# Nanobody variants against glycine cleavage system H protein

The target was glycine cleavage system H protein from *Allokutzneria*.

Target sequence: MTQNHVPMELDYTYDHGWIAYESWPVTVGITPVATAFLGCVERVQLPRPGSYVTAGLSCGEFESRQLSRPLYAPVSGEVVEVNTDVLLNPWLVGRDPYQAGWLFKVRLTEWPEHALSPAEYSQLTEAEPEYDRGPVVGLPQ

Starting nanobody, numbered sequentially: QLQLVESGGGLVQAGGSMRLSCAASRNADLKYVGWHRQAPGKQRELVAKIRPGTTTYADSVKGRFTISRDNTKNTVYLQMNSLKVEDTAVYYCAAFVFDEPKEYWGQGTQVTVSS

Backbone model:
Amino acid sequence: MTQNHVPMELDYTYDHGWIAYESWPVTVGITPVATAFLGCVERVQLPRPGSYVTAGLSCGEFESRQLSRPLYAPVSGEVVEVNTDVLLNPWLVGRDPYQAGWLFKVRLTEWPEHALSPAEYSQLTEAEPEYDRGPVVGLPQ
Amino acid sequence: QLQLVESGGGLVQAGGSMRLSCAASRNADLKYVGWHRQAPGKQRELVAKIRPGTTTYADSVKGRFTISRDNTKNTVYLQMNSLKVEDTAVYYCAAFVFDEPKEYWGQGTQVTVSS
């Protein structure tokens, strides 16, 4: 069950990516804001291990029933591991984006100087708030 | 080989102040430095982190703790004010250095806040 909060230990991007430096290689994913209007994510395309990704450029894709969206790399570097659980269970990206829904791990080739702090990202999302649907308490299915 | 050494811990009375230091063993570009703490019987938690242009704090320490760095001394500090008994823990610094692709940890320094 995913909560709508901004973890303090992560950094973020304007494209709604998150970066975890405390695990090495660094782990990246997307926030709930990135998937909010897609609904249930039904397919995920991730970069392949051994390939290179460039921050801000598309490196994959998320698909729902009606829409698709590019996956923009949060950082630049060599992909060393992808989350095979997300490939098999794409809904994890929406349901547990900060834990089981991590996307891939990167050996950085440049520092992500443009990353946002949790406070900066919170300001960004407060200007354009996202909600799952239904009431927070006793929410419908 | 990079080493991080914490210092400045000890015993302090509630309401008091203390400054912890984390010194790097060589001149390194510390892209990220975090202070973590582990109280007896609890999991280690991030308390504060600093990177160029930004600082971040756990809600439990906001307004009381300040993280800062002195690049001329290769040292990162944690100024802890208005200390509470709940702040009692072993405090560790951790850093990410861009050209050495792993997270480095210090040995820890004990902070004990007495009532």

All structures and outcomes here were computed rather than measured in an assay.

## P101N

With P101N in CDR3, predicted affinity increased greatly. The proline had rested against target Trp24 and formed a backbone hydrogen bond with it. Asparagine kept that bond, packed against target Arg107 and Leu108, and added a hydrogen bond to the Leu108 backbone. Its amide, with a bonding capacity that the proline ring lacks, probably helped anchor the loop. Binder His36 also engaged target Glu22, and binder Arg51 reached target Trp111. This variant became the parent sequence.

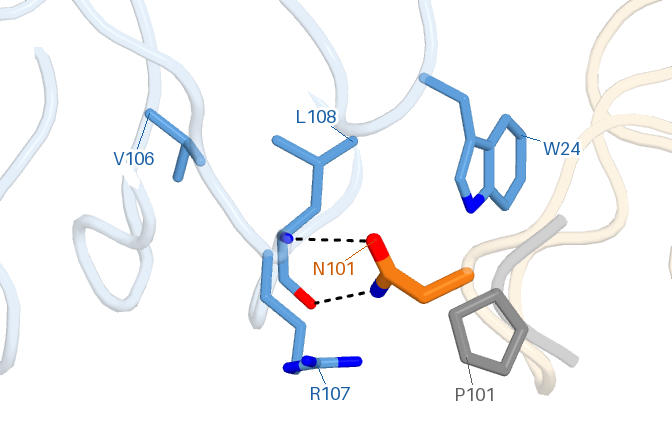
P101N beside target Trp24, Arg107 and Leu108, with the old side chain in gray, the new in orange and target residues in blue. These views use one predicted model apiece and draw its polar contacts as dashes; some don't hold up in repeat predictions, and the text doesn't count them.

## R51K

The CDR2 substitution R51K gave a far poorer predicted binder and was not kept. Arginine had formed a salt bridge with target Asp11, bonded to the backbone of target Ala115, and packed against both and Trp111. Lysine preserved only the salt bridge, and several other packing contacts disappeared. Charge alone therefore seemed insufficient: the broad guanidinium group can pack and hydrogen-bond in ways an amine cannot.

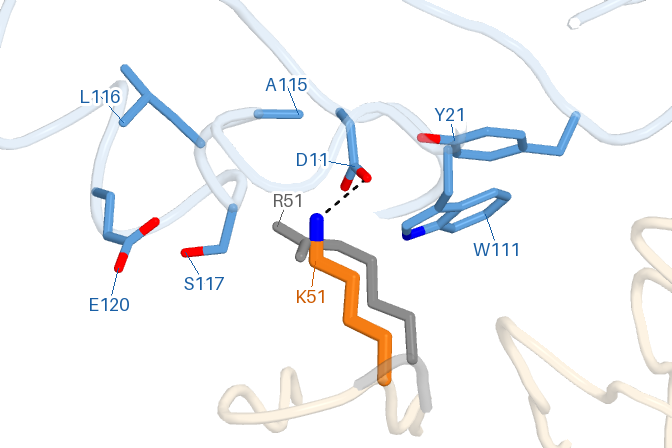
R51K with target Asp11, Trp111 and Ala115.

## P52N

Predicted binding was sharply reduced by P52N in CDR2. Proline had lain against target Trp111, whereas asparagine made hydrogen bonds to target Trp111 and Glu113. Such bonds compete with water and may not have repaid the loss of proline's nonpolar surface and rigidity. The parent sequence kept Pro52.

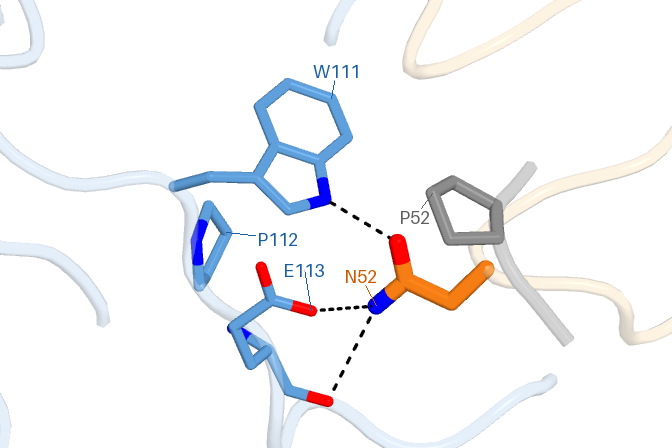
P52N near target Trp111, Pro112 and Glu113.

## T54Y, F98H and N101W

A variant combining T54Y in CDR2 with F98H and N101W in CDR3 underperformed severely in silico and was set aside. It could not be placed reliably on the target, so its contacts were unknown. In the parent sequence, Thr54 had only grazed target Ser117, but Phe98 had covered target Leu108, Glu110 and Trp111, and Asn101 had bonded to the Leu108 backbone. A more polar ring at 98 or a bulky indole at 101 could have disrupted this patch, although no single cause was isolated.

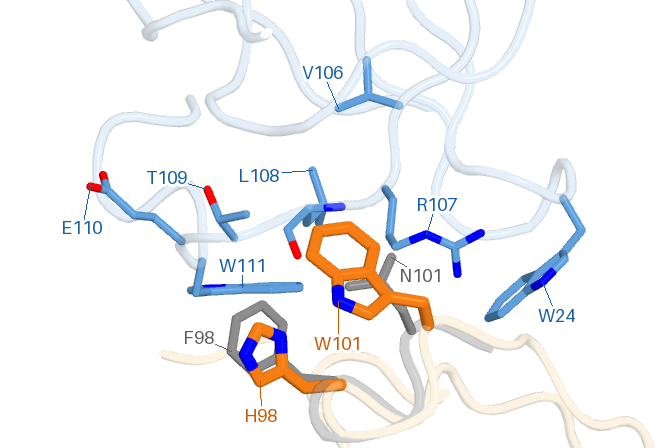
N101W and F98H, laid onto the parent's pose, with target Trp24, Leu108 and Trp111.

## K49F

The K49F variant, altered in CDR2, was expected to be a much weaker binder. Lysine had paired with target Asp11, donated hydrogen bonds to the target backbone at Met8 and Leu10, and touched Pro118. No dependable bound structure emerged for the variant, but a phenyl ring can supply none of those polar interactions, which probably explained the loss. Lys49 stayed in the binder.

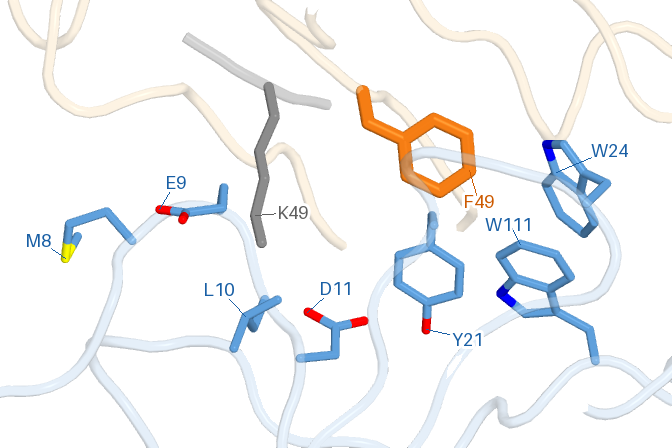
K49F with target Met8, Leu10 and Asp11.

## E103F

E103F in CDR3 improved predicted binding. The binder's glutamate had sat against target Glu22, bringing two negative charges together. Phenylalanine maintained the contact without the charge, so relief of repulsion was the likely benefit, even though binder Arg51 lost its packing against target Ala115. The substitution joined P101N in the parent sequence.

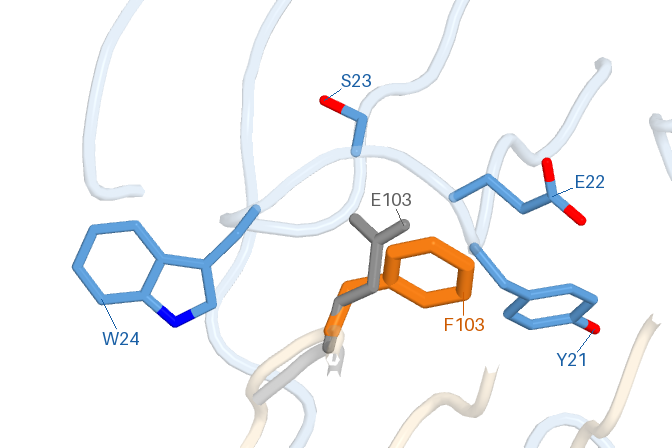
E103F beside target Tyr21, Glu22 and Trp24.

## K31L

Predicted binding was essentially unchanged by K31L in CDR1. Both side chains leaned on target Trp111, suggesting that the hydrocarbon portion of lysine served as well as leucine and that its charge mattered little. The substitution was not carried forward.

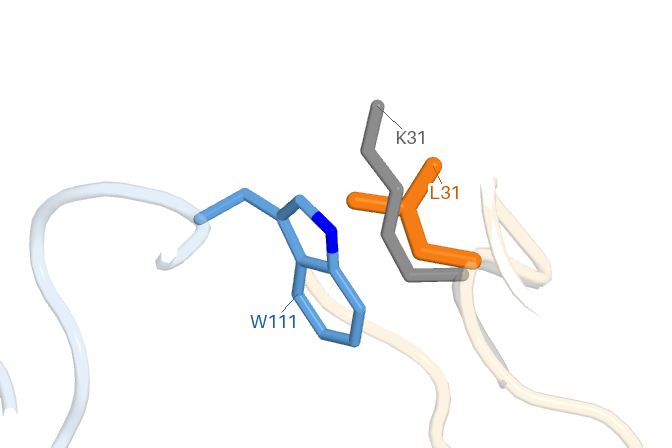
K31L next to target Trp111.

## Y32F, E100D and K102S

Predicted affinity decreased when Y32F in CDR1 was combined with E100D and K102S in CDR3. Without its hydroxyl, the ring at binder position 32 still met target Tyr21 but lost both its hydrogen bond and its packing with target Glu22. Binder Ser102 barely reached target Trp24, against which lysine had packed, while position 100 remained peripheral. Binder Arg51 and Pro52 also lost contact with target Trp111. Any of these losses could have contributed, and the parent sequence was retained.

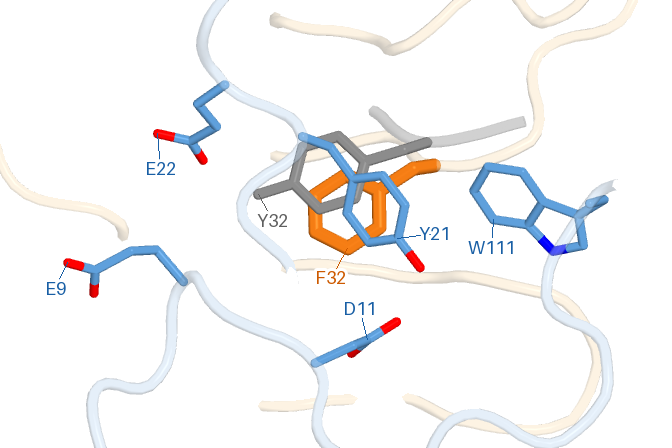
Y32F with target Tyr21 and Glu22.

## L30I, Y57L and F103G

Together, L30I in CDR1, Y57L in CDR2 and F103G in CDR3 produced a better predicted binder. Binder position 30 had no stable target contact before or after, and position 57 only brushed target Met8. Glycine gave up phenylalanine's contact with target Glu22, consistent with the idea that position 103 had benefited from losing its charge more than from gaining a ring.

Elsewhere, binder Arg51 gained packing against target Tyr21 and Ala115, and binder Phe98 against target Thr109, while binder Asn101 lost its backbone bond to target Trp24. The loops may have settled more favorably, but the contacts did not show which substitution was responsible. All three entered the parent sequence.

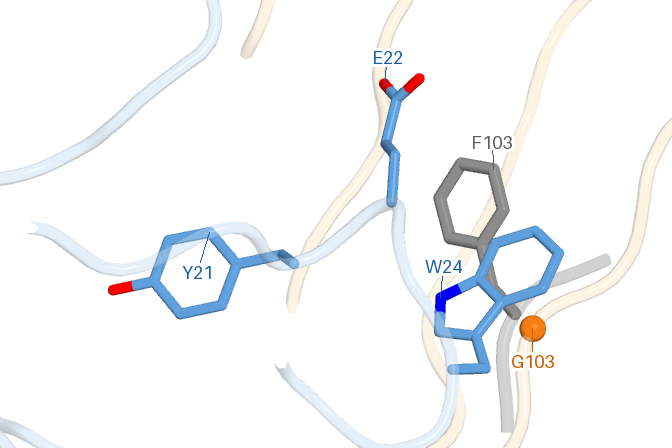
F103G near target Tyr21, Glu22 and Trp24.

## K49W, R51A and N101L

The combination of K49W and R51A in CDR2 with N101L in CDR3 greatly reduced predicted binding and was rejected. Its bound arrangement was too uncertain to interpret. The substitutions removed both positive partners of target Asp11, along with the side-chain groups that had bonded to the target backbone at Met8, Leu10, Ala115 and Leu108. Losing these polar anchors was a plausible cause, though their shares could not be separated.

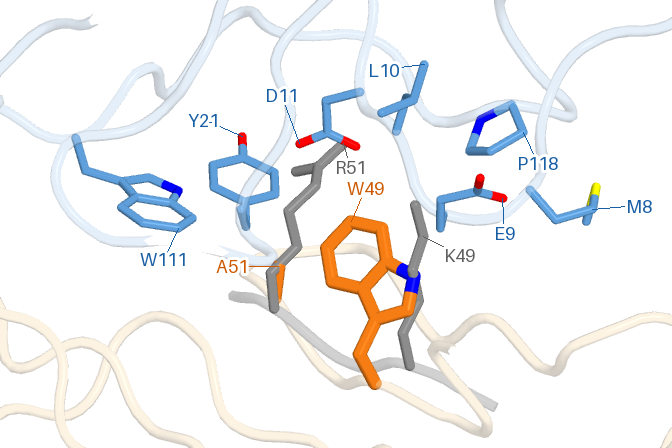
K49W and R51A with target Met8, Leu10, Asp11 and Trp111.

## N101Q

The CDR3 variant N101Q performed about as well in silico as the parent sequence. Glutamine reproduced asparagine's packing against target Arg107 and Leu108 and its hydrogen bond to the Leu108 backbone, although binder Phe98 slipped away from target Thr109. The site apparently accepted an amide of either length. Asparagine was retained.

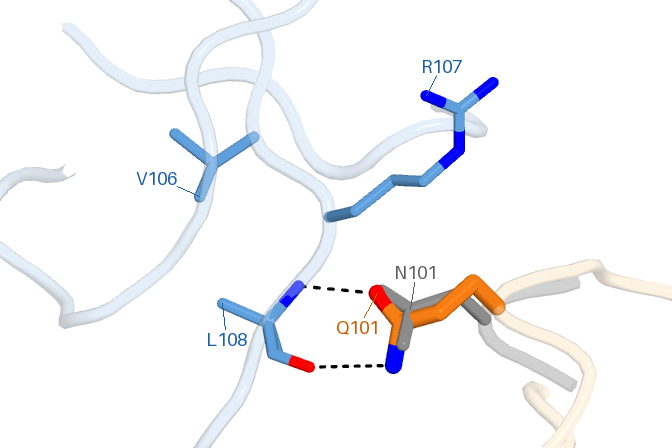
N101Q alongside target Val106, Arg107 and Leu108.

## T56I, F96Y and Y104A

With T56I in CDR2 and F96Y and Y104A in CDR3, the nanobody was expected to be a weaker binder. Its Ile56 still touched target Met8 but exchanged Pro118 for Ser117. Binder Tyr96 met the same hydrophobic target residues as phenylalanine had (Trp24, Val26, Leu108 and Trp111), and position 104 remained marginal. Binder Lys49 and Arg51 lost packing against target Pro118 and Trp111, respectively. A hydroxyl in nonpolar surroundings or extra bulk at 56 may have been costly, but neither was tested alone. None of the three was kept.

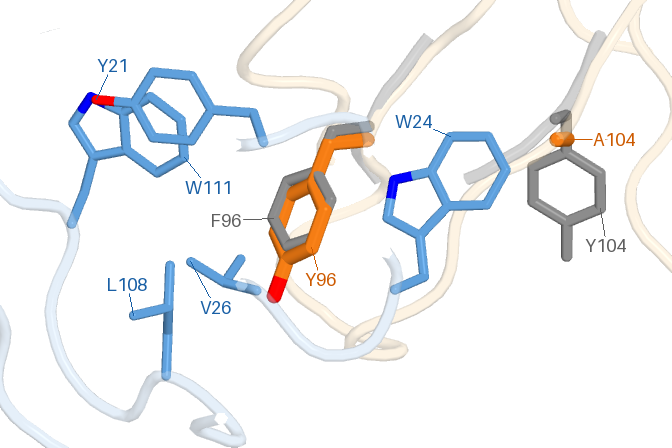
F96Y and Y104A with target Trp24, Val26, Leu108 and Trp111.

## Y104W

Y104W in CDR3 left predicted affinity about level. Tryptophan, like tyrosine, only skimmed target Trp24, so the larger ring appeared to find no useful additional surface. The parent sequence kept Tyr104.

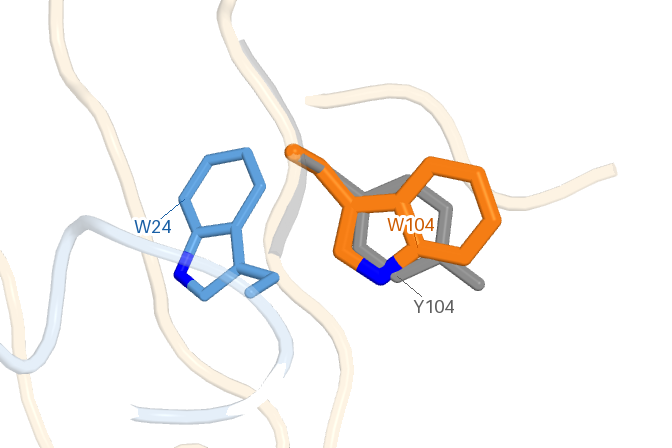
Y104W near target Trp24.

## Y32R, G103F and Y104L

The variant carrying Y32R in CDR1 with G103F and Y104L in CDR3 underperformed in silico and was dropped. Binder Tyr32 had packed against target Tyr21 and hydrogen-bonded to Glu22. Arginine kept the Tyr21 contact, formed a salt bridge with Glu22, and reached target Trp111 and the Glu9 backbone. Binder Phe103 settled against target Tyr21 and Glu22, while Leu104 made no lasting contact.

Against these gains, binder His36 lost its packing with target Glu22, and binder Arg51 with target Tyr21 and Trp111. The new side chains may have competed with established ones for the same surface.

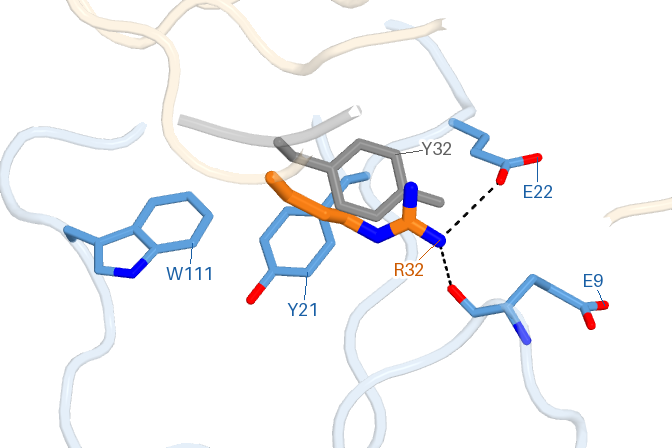
Y32R among target Glu9, Tyr21, Glu22 and Trp111.

## A95G

After A95G in CDR3, predicted binding was effectively unchanged. Both residues made only glancing contact with target Trp24, suggesting that the methyl group contributed little to recognition. The substitution was not adopted.

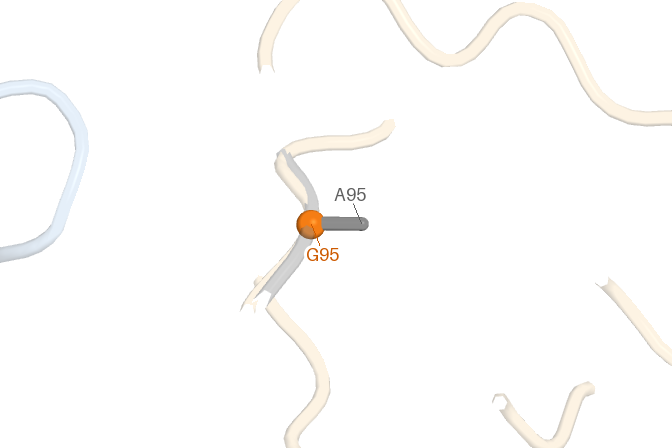
A95G, with no target residue close enough to be drawn.

## What the predictions favored

The best design carried L30I, Y57L, P101N and E103G relative to the starting nanobody. It was a far better predicted binder, with a confidently modelled interface.

Its sequence was: QLQLVESGGGLVQAGGSMRLSCAASRNADIKYVGWHRQAPGKQRELVAKIRPGTTTLADSVKGRFTISRDNTKNTVYLQMNSLKVEDTAVYYCAAFVFDENKGYWGQGTQVTVSS

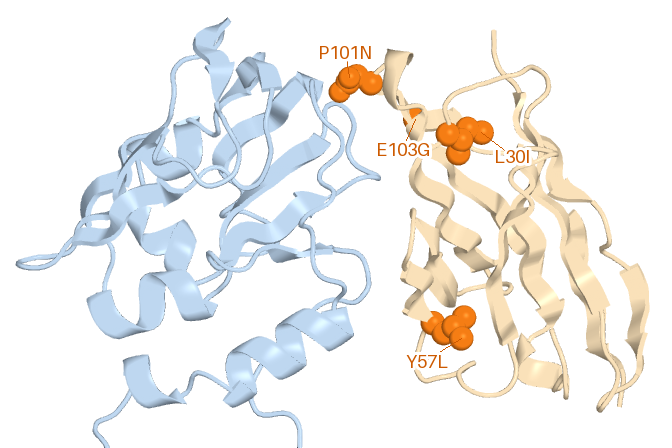
The whole complex, with the target in pale blue, the binder in pale orange and side chains that differ from the start as orange spheres.

The predictions favored a binder with specific polar anchors: Lys49 and Arg51 to pair with target Asp11 and bond to the target backbone, and asparagine or glutamine at 101 to reach the backbone of target Leu108. Binder Tyr32 and His36 supplied hydrogen bonds to target Glu22. Nonpolar binder rings completed the interface, with Pro52, Phe96 and Phe98 gathered around target Trp111, although the two phenylalanines and Tyr32 were varied only alongside other positions.

The computed results argued against an aromatic residue at binder position 49, lysine at 51, asparagine at 52, and a negative charge at 103 beside target Glu22. Binder positions 31, 95 and 104 tolerated the single substitutions tried without benefiting from them. Overall, the predictions favored preserving the polar anchors and the packing around target Trp111 over adding contacts at their expense.